Engineer: The target is peptide methionine sulfoxide reductase MsrB from Gammaproteobacteria: MSKDGWKGPLSEAAEAVTQQGATERPFSGQYLYEEGQGTYHCVVCGQALFLSDSKFDAGCGWPSFFEAASPGAIRYLQDNSHGMVRVEIRCSQCDAHLGHVFDDGPAPTHKRYCLNSVAMDFEPA

The starting design is a 91-residue minibinder: QLLLKKKKAIKAIEKAEKEIKEDPEKYGLNEEKVEKVMKVLRAMLKILKENEPDESVYNDVQDLMMDFSGISNSKELGELFQEVYDALFEQ

A model of the two together, with the target as the first chain:
Amino acid sequence: MSKDGWKGPLSEAAEAVTQQGATERPFSGQYLYEEGQGTYHCVVCGQALFLSDSKFDAGCGWPSFFEAASPGAIRYLQDNSHGMVRVEIRCSQCDAHLGHVFDDGPAPTHKRYCLNSVAMDFEPA
Amino acid sequence: QLLLKKKKAIKAIEKAEKEIKEDPEKYGLNEEKVEKVMKVLRAMLKILKENEPDESVYNDVQDLMMDFSGISNSKELGELFQEVYDALFEQ
Repeated sequence: MSKDGWKGPLSEAAEAVTQQGATERPFSGQYLYEEGQGTYHCVVCGQALFLSDSKFDAGCGWPSFFEAASPGAIRYLQDNSHGMVRVEIRCSQCDAHLGHVFDDGPAPTHKRYCLNSVAMDFEPA
Repeated sequence: QLLLKKKKAIKAIEKAEKEIKEDPEKYGLNEEKVEKVMKVLRAMLKILKENEPDESVYNDVQDLMMDFSGISNSKELGELFQEVYDALFEQ
């Protein structure tokens, strides 16, 4: 039974990512190469997560941003799985799993928020 | 099917580890970046070697590929990671 999102039922992939912590296949995401101006919303609850202004090409297989849309948009959790120290990111409003954040991003923040496309819903400006 | 994919993935990752260790400058990697890449590759190998193949194990390896960002600036490195990608995802 699928979970409903902000604009209707979640796809199986979106549900697996946001509710079960799965990661979409690299280079498969709808928004990897999205260059339009707009806002990336949580697919589950509709909270604004990232703005197109912070999107950059990280050379990886997932859409990447150097900062969140607002200071309170993202919940951060330490992830120690597999002997790695990583930081999981979730939607602060509904706790949907989004991806991970790293310290290897560009100025001005030096952060790389690495997002599953299926966890987001892009609203063009 | 998962067992064959596991064996191919292990081979590709081990190849990448060996080639990067032998000549990191060929792949555009400084000492700090080599350390980060090797840590990720070893984590992927540990997961694959220590667990029976199933979708959860496969997803964990896939998720660790997120950590490779910023290291795909060289053509040579991109080709090595494409081999890992192909071993994990082509059927």

Where does it sit?

Analyst: Its third helix lies across the target's Thr23, Trp62, Arg86 and Phe102. Helix 2 meets the target's His82 and Met84, and helix 4 the loop from Arg25 to Phe27. All structures and outcomes here are computed, with effects judged from interface scores rather than experiments.

Engineer: The first candidate is K39Q+N73K+Y85V. Binder Lys39 rests on target Met84, binder Asn73 has no steady contact, and binder Tyr85 lies against target Pro26 and Phe27, hydrogen-bonding to the proline's backbone. How does it fare?

Analyst: It is superior by the score and becomes the working design. Gln39 adds a hydrogen bond to target Gly83's backbone, Lys73 grazes target Asp57, and Val85 keeps target Pro26. Binder Val40 and Leu64 also settle against target Met84, which may help, though no mutation is isolated.

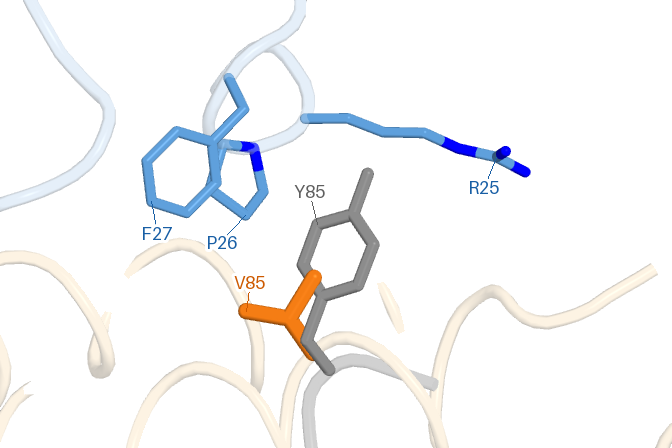
Y85V beside target Arg25, Pro26 and Phe27, with the old side chain gray, the new orange and the target blue. The close-ups each come from a single predicted structure, whose polar contacts are dashed; the text goes by what most predictions agree on, which may be fewer bonds.

Engineer: And N59S+K75P+Q82M? In the binder, Asn59 touches target Ala22 and bonds to target Thr23's backbone, Lys75 has no steady partner, and Gln82 brushes target Phe27.

Analyst: By the score, this is inferior. Ser59 keeps the bond but loses Ala22, while Met82 leans on Phe27. Pro75 makes no lasting contact but might disturb helix 4.

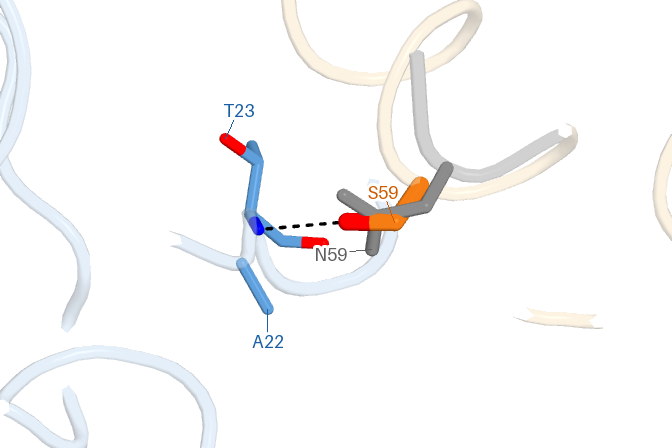
N59S near target Ala22 and Thr23.

Engineer: What about D63E+S69A+F81Y+V85P? Binder Asp63 bonds to target Thr23 and forms a salt bridge with target Arg86. Binder Ser69 touches target Cys60, binder Phe81 covers target Pro26, Phe27 and Trp62, and binder Val85 meets Pro26.

Analyst: It is far inferior by the score. Glu63 keeps the salt bridge, but loses a backbone hydrogen bond with Arg86 and lies near the negative target Asp79. Ala69 and Pro85 retain their contacts, while Tyr81 keeps only Phe27. The longer acid or a proline within helix 4 could be responsible.

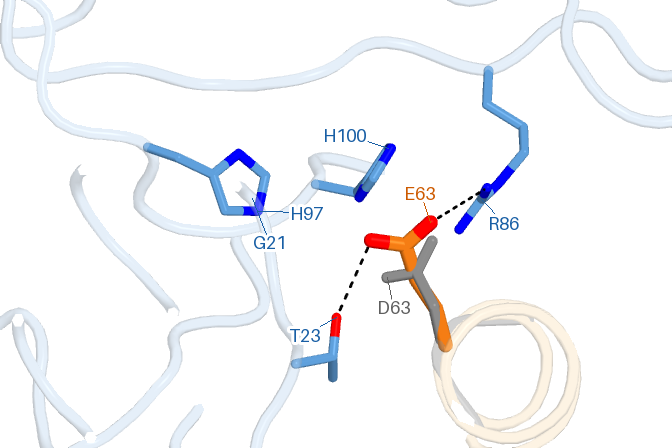
D63E among target Thr23, Arg86 and His100.

Engineer: Next is M38L+D67A+S69G+F81Y. Binder Met38 has no steady contact, and binder Asp67 pairs with target Arg86 and touches target Phe102. Binder Ser69 and Phe81 sit as before.

Analyst: This candidate is superior by the score, so all four mutations enter the working design. Tyr81 lies against target Phe27 and Cys60 and hydrogen-bonds to the cysteine's backbone, as its added hydroxyl allows. Gly69 only skims that loop, perhaps making room, and Leu38 stays off the target. Ala67 keeps Phe102 without the salt bridge, so that charge pair seems dispensable here. The credit cannot be divided.

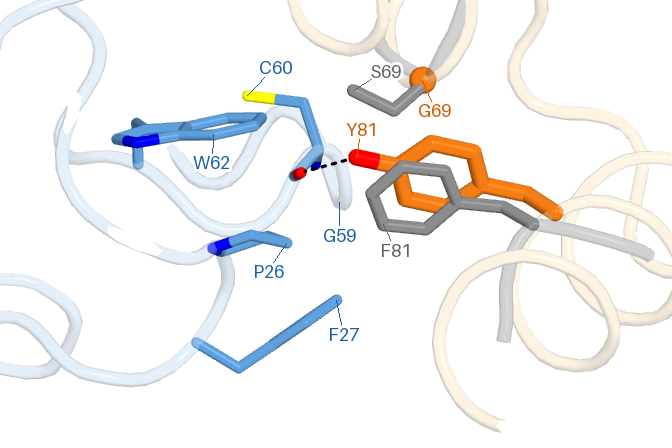
F81Y and S69G near target Phe27, Cys60 and Trp62.

Engineer: Take A43T. Binder Ala43, in helix 2, grazes target His82 and Met84.

Analyst: The score is about level. Thr43 presses on both, but binder Gln39 loses its hydrogen bond, possibly offsetting that. The working design stays.

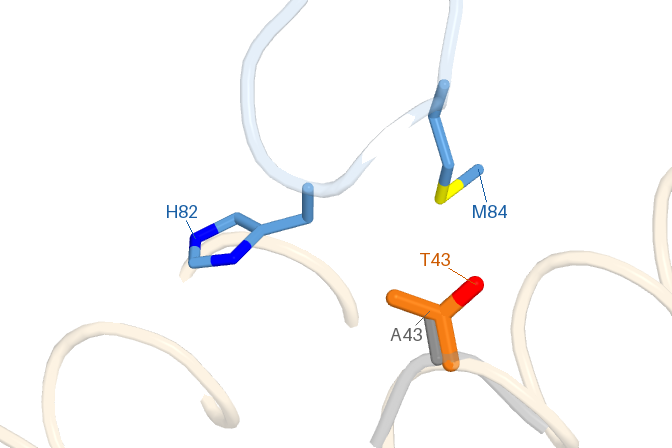
A43T beside target His82 and Met84.

Engineer: How about N59P+I71L+Q82H? Binder Asn59 holds target Ala22 and Thr23, binder Ile71 skims target Asp104 and Arg112, and binder Gln82 brushes target Phe27.

Analyst: The result is inferior by the score. Leu71 only grazes Asp104, and His82 of the binder rests on Phe27. Pro59, which cannot donate a hydrogen bond, loses both contacts, a plausible cause.

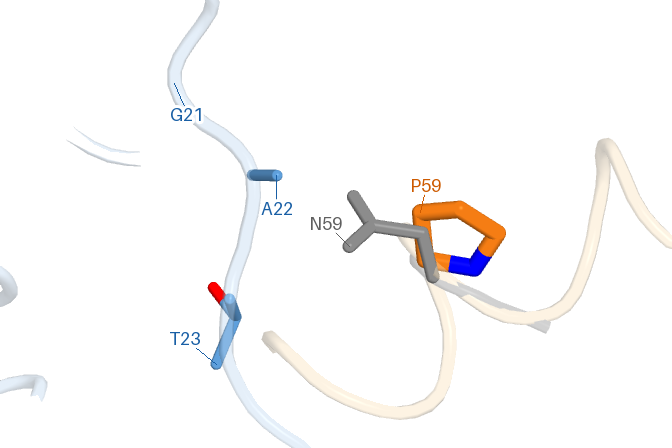
N59P near target Ala22 and Thr23.

Engineer: And Q39E+D54S+Q62A? Binder Gln39 touches target Met84 and bonds to target Gly83's backbone, binder Asp54 has no steady partner, and binder Gln62 bonds to target Thr23's backbone.

Analyst: It roughly ties by the score and is not kept. Glu39 still meets Met84, and Ser54 stays clear. Both hydrogen bonds disappear, suggesting that neither contributes much.

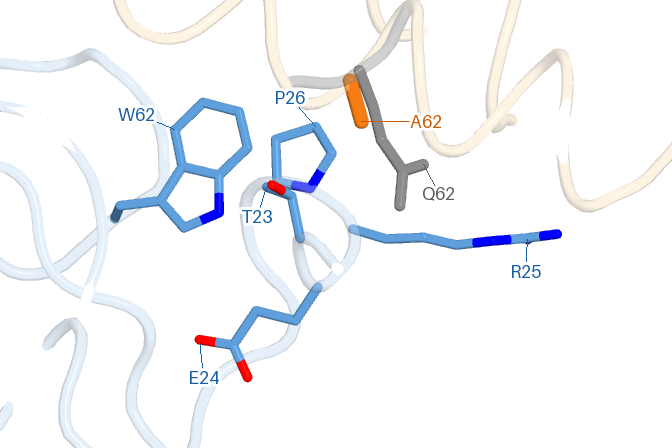
Q62A beside target Thr23, Glu24, Pro26 and Trp62.

Engineer: Consider Q62F+Y81F+F89Q. Binder Gln62 bonds to target Thr23, binder Tyr81 holds target Phe27 and Cys60, and binder Phe89 covers target Arg25 and Pro26.

Analyst: That combination is inferior by the score. Phe62 reaches Arg25 and Pro26, but Gln89 hardly touches them and Phe81 loses steady contact. Helix 4 probably gives up more than the new ring supplies.

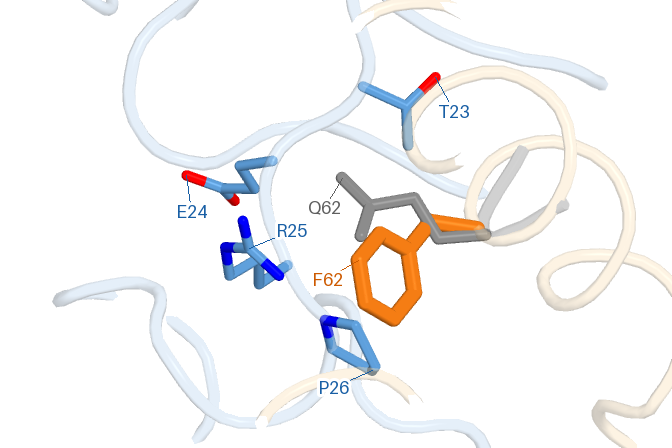
Q62F near target Thr23, Arg25 and Pro26.

Engineer: What does A43G do, where the binder's alanine grazes target His82 and Met84?

Analyst: By the score it is inferior. Gly43 loses those light contacts, and binder Asp63 no longer rests on target Thr23. Since threonine is tolerated, the position may simply need some side chain, with glycine loosening the helix.

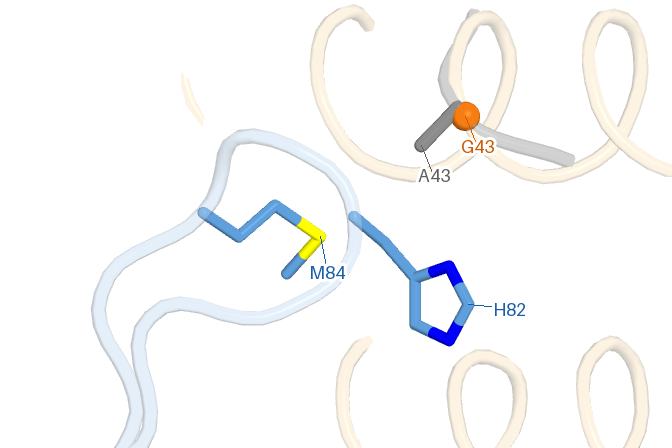
A43G beside target His82 and Met84.

Engineer: Then L41Y. Binder Leu41, in helix 2, has no steady target contact.

Analyst: The tyrosine is superior by the score and joins the working design, although it has no steady contact either. Binder Met66 gains target Thr23 and Gly99, and binder Ala67 gains a backbone hydrogen bond to target Arg112, while several contacts around target Met84 fade. The effect looks indirect, perhaps a reseating of helix 3.

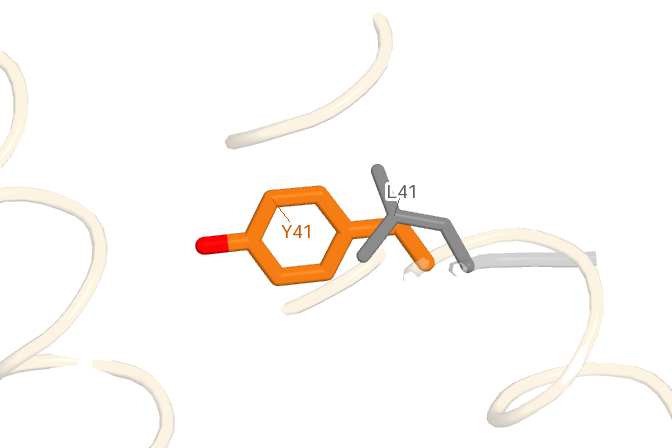
L41Y, with no target residue close enough to draw.

Engineer: And Q62A alone? Binder Gln62 now both rests on target Thr23 and bonds to its backbone.

Analyst: The score hardly moves, so glutamine stays. Ala62 merely skims the loop, which implies that this hydrogen bond is worth little.

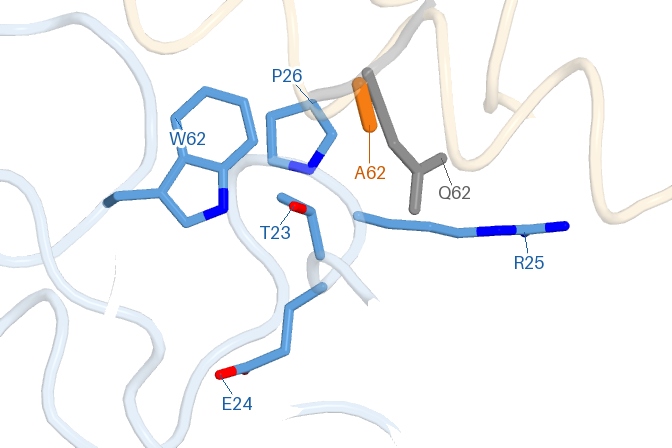
Q62A near target Thr23, Glu24, Pro26 and Trp62.

Engineer: What of V40A? Binder Val40 only brushes target Met84.

Analyst: It proves far inferior by the score. Ala40 actually sits against Met84, while binder Phe68 loses its backbone hydrogen bond to target Arg112. The local contacts don't explain so large a drop, but valine may support the binder's own packing.

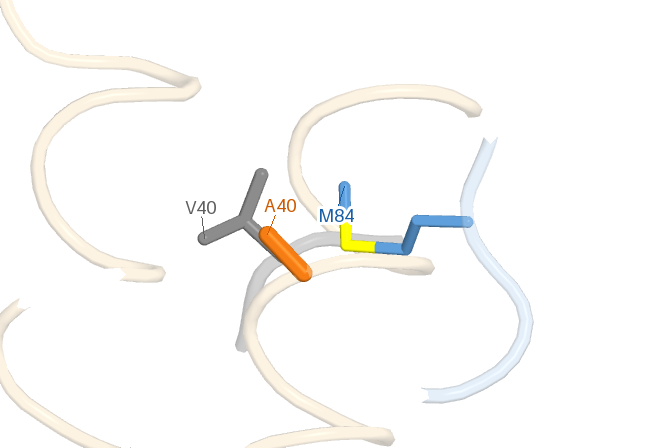
V40A beside target Met84.

Engineer: Now M66N+G69H+F89E. Binder Met66 nestles among target Thr23, Trp62, Gly99, Phe102 and Cys114. Binder Gly69 skims target Asp104 and Arg112, and binder Phe89 covers target Arg25 and Pro26.

Analyst: This is far inferior by the score, with no reliable pose from which to read contacts. MsrB reduces oxidized methionine, and a short polar asparagine probably suits this largely hydrophobic pocket poorly. Bulk at 69 or charge at 89 could also contribute.

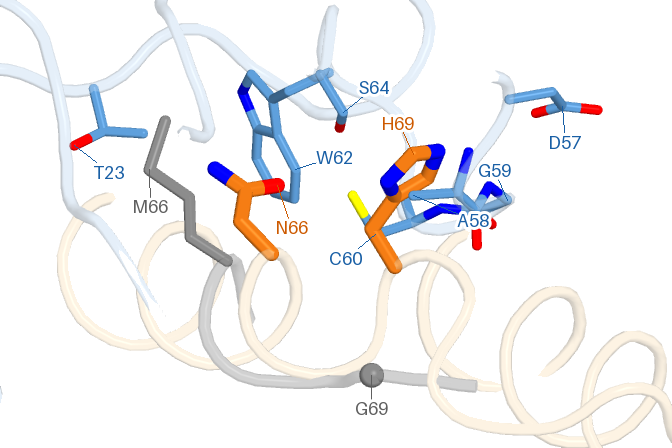
M66N and G69H laid onto the earlier design's pose, near target Thr23, Cys60 and Trp62.

Engineer: How does Q82Y fare? Binder Gln82 brushes target Phe27.

Analyst: It is comparable by the score and is not adopted. Tyr82 lies against Phe27, but extra contact at this edge apparently adds little.

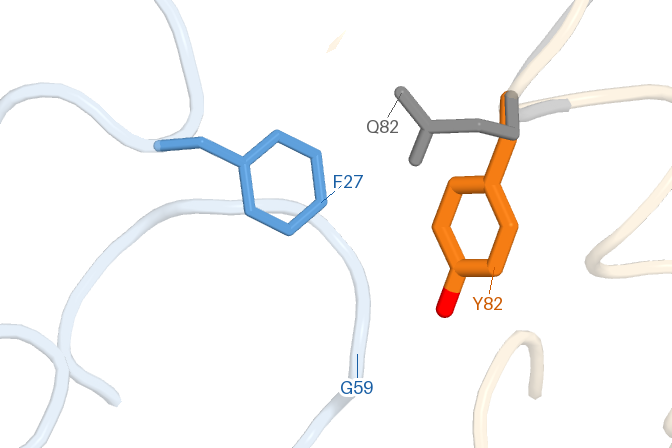
Q82Y near target Phe27 and Gly59.

Engineer: And V40M, replacing the binder valine that brushes target Met84?

Analyst: Methionine is far inferior by the score. It still only grazes Met84, while binder Phe68, Ile71 and Ser72 lose contacts with target Arg112, Gly59 and Asp57, respectively. With smaller and longer side chains both costly, valine's shape may help position that binder loop.

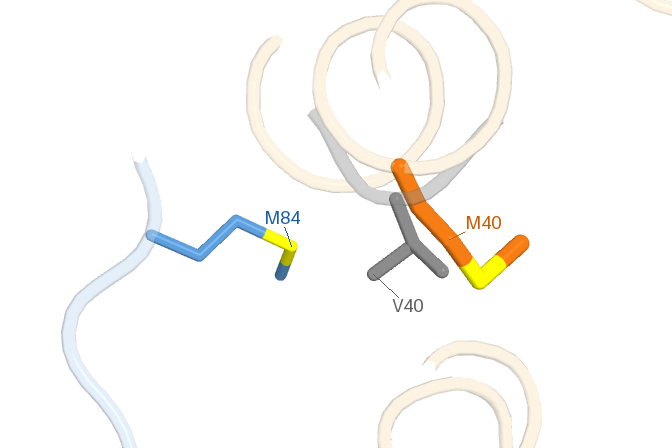
V40M beside target Met84.

Engineer: What about E25K+N59S+D60E+F68P? In the binder, Glu25 has no steady contact, Asn59 holds target Ala22 and Thr23, Asp60 touches target His82, and Phe68's backbone bonds to target Arg112.

Analyst: By the score, the candidate is far inferior. Lys25 stays clear, Ser59 hardly reaches Thr23, and Glu60 gains a hydrogen bond to His82. Pro68 loses Arg112, and binder Ile71 and Ser72 shed contacts too, so a distorted loop is a reasonable suspect.

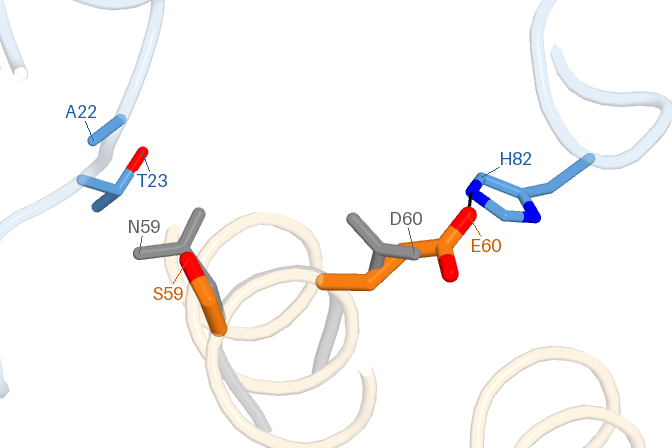
N59S and D60E near target Ala22, Thr23 and His82.

Engineer: And K8N+N59S+Q62A? Binder Lys8 has no steady contact, binder Asn59 touches target Ala22, and both it and binder Gln62 bond to target Thr23's backbone.

Analyst: The score is essentially unchanged. Asn8 stays clear, Ser59 keeps its bond, and Ala62 rests on Thr23. Serine's tolerance here suggests that its companion mutations drove the earlier losses.

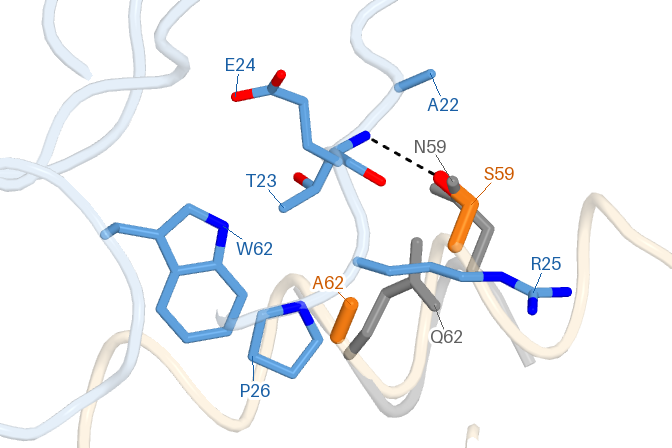
Q62A and N59S near target Ala22, Thr23 and Pro26.

Engineer: Which design is best overall?

Analyst: The one carrying M38L+K39Q+L41Y+D67A+S69G+N73K+F81Y+Y85V. It is far superior to the start by the score, with a confidently predicted interface: QLLLKKKKAIKAIEKAEKEIKEDPEKYGLNEEKVEKVLQVYRAMLKILKENEPDESVYNDVQDLMMAFGGISKSKELGELYQEVVDALFEQ

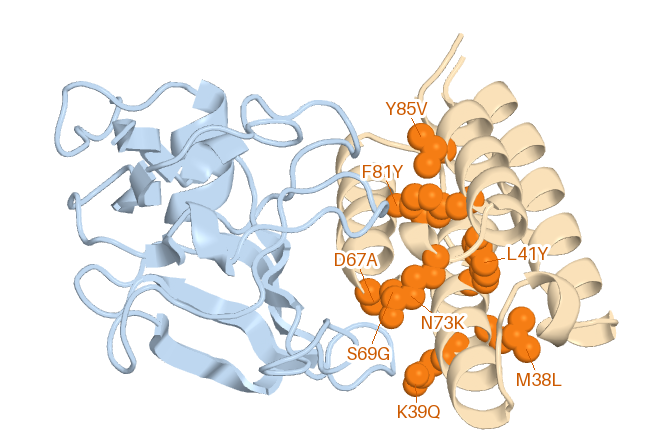
The final complex, target pale blue and binder pale orange, with side chains that differ from the start as orange spheres.

Engineer: So what does this target want?

Analyst: The predictions favor a hydrophobic methionine at binder position 66, among target Trp62, Phe102 and Cys114, with the binder backbone from 66 to 68 bonding to target Arg112. They favor aspartate at 63 for target Thr23 and Arg86, and a small hydrogen-bond donor at 59. In helix 4, they favor tyrosine at 81 for target Phe27 and Cys60, and phenylalanine at 89 for target Arg25 and Pro26. Those preferences come from combined mutations, so they remain inferences.

Single mutations give firmer evidence for valine at binder position 40 and tyrosine at 41, despite little or no target contact. Alanine at 62 and tyrosine at 82 make little difference. The predictions argue against glycine at 43, against alanine or methionine at 40 and, less certainly, against a polar residue at 66 or prolines in the interface helices and their connecting loop.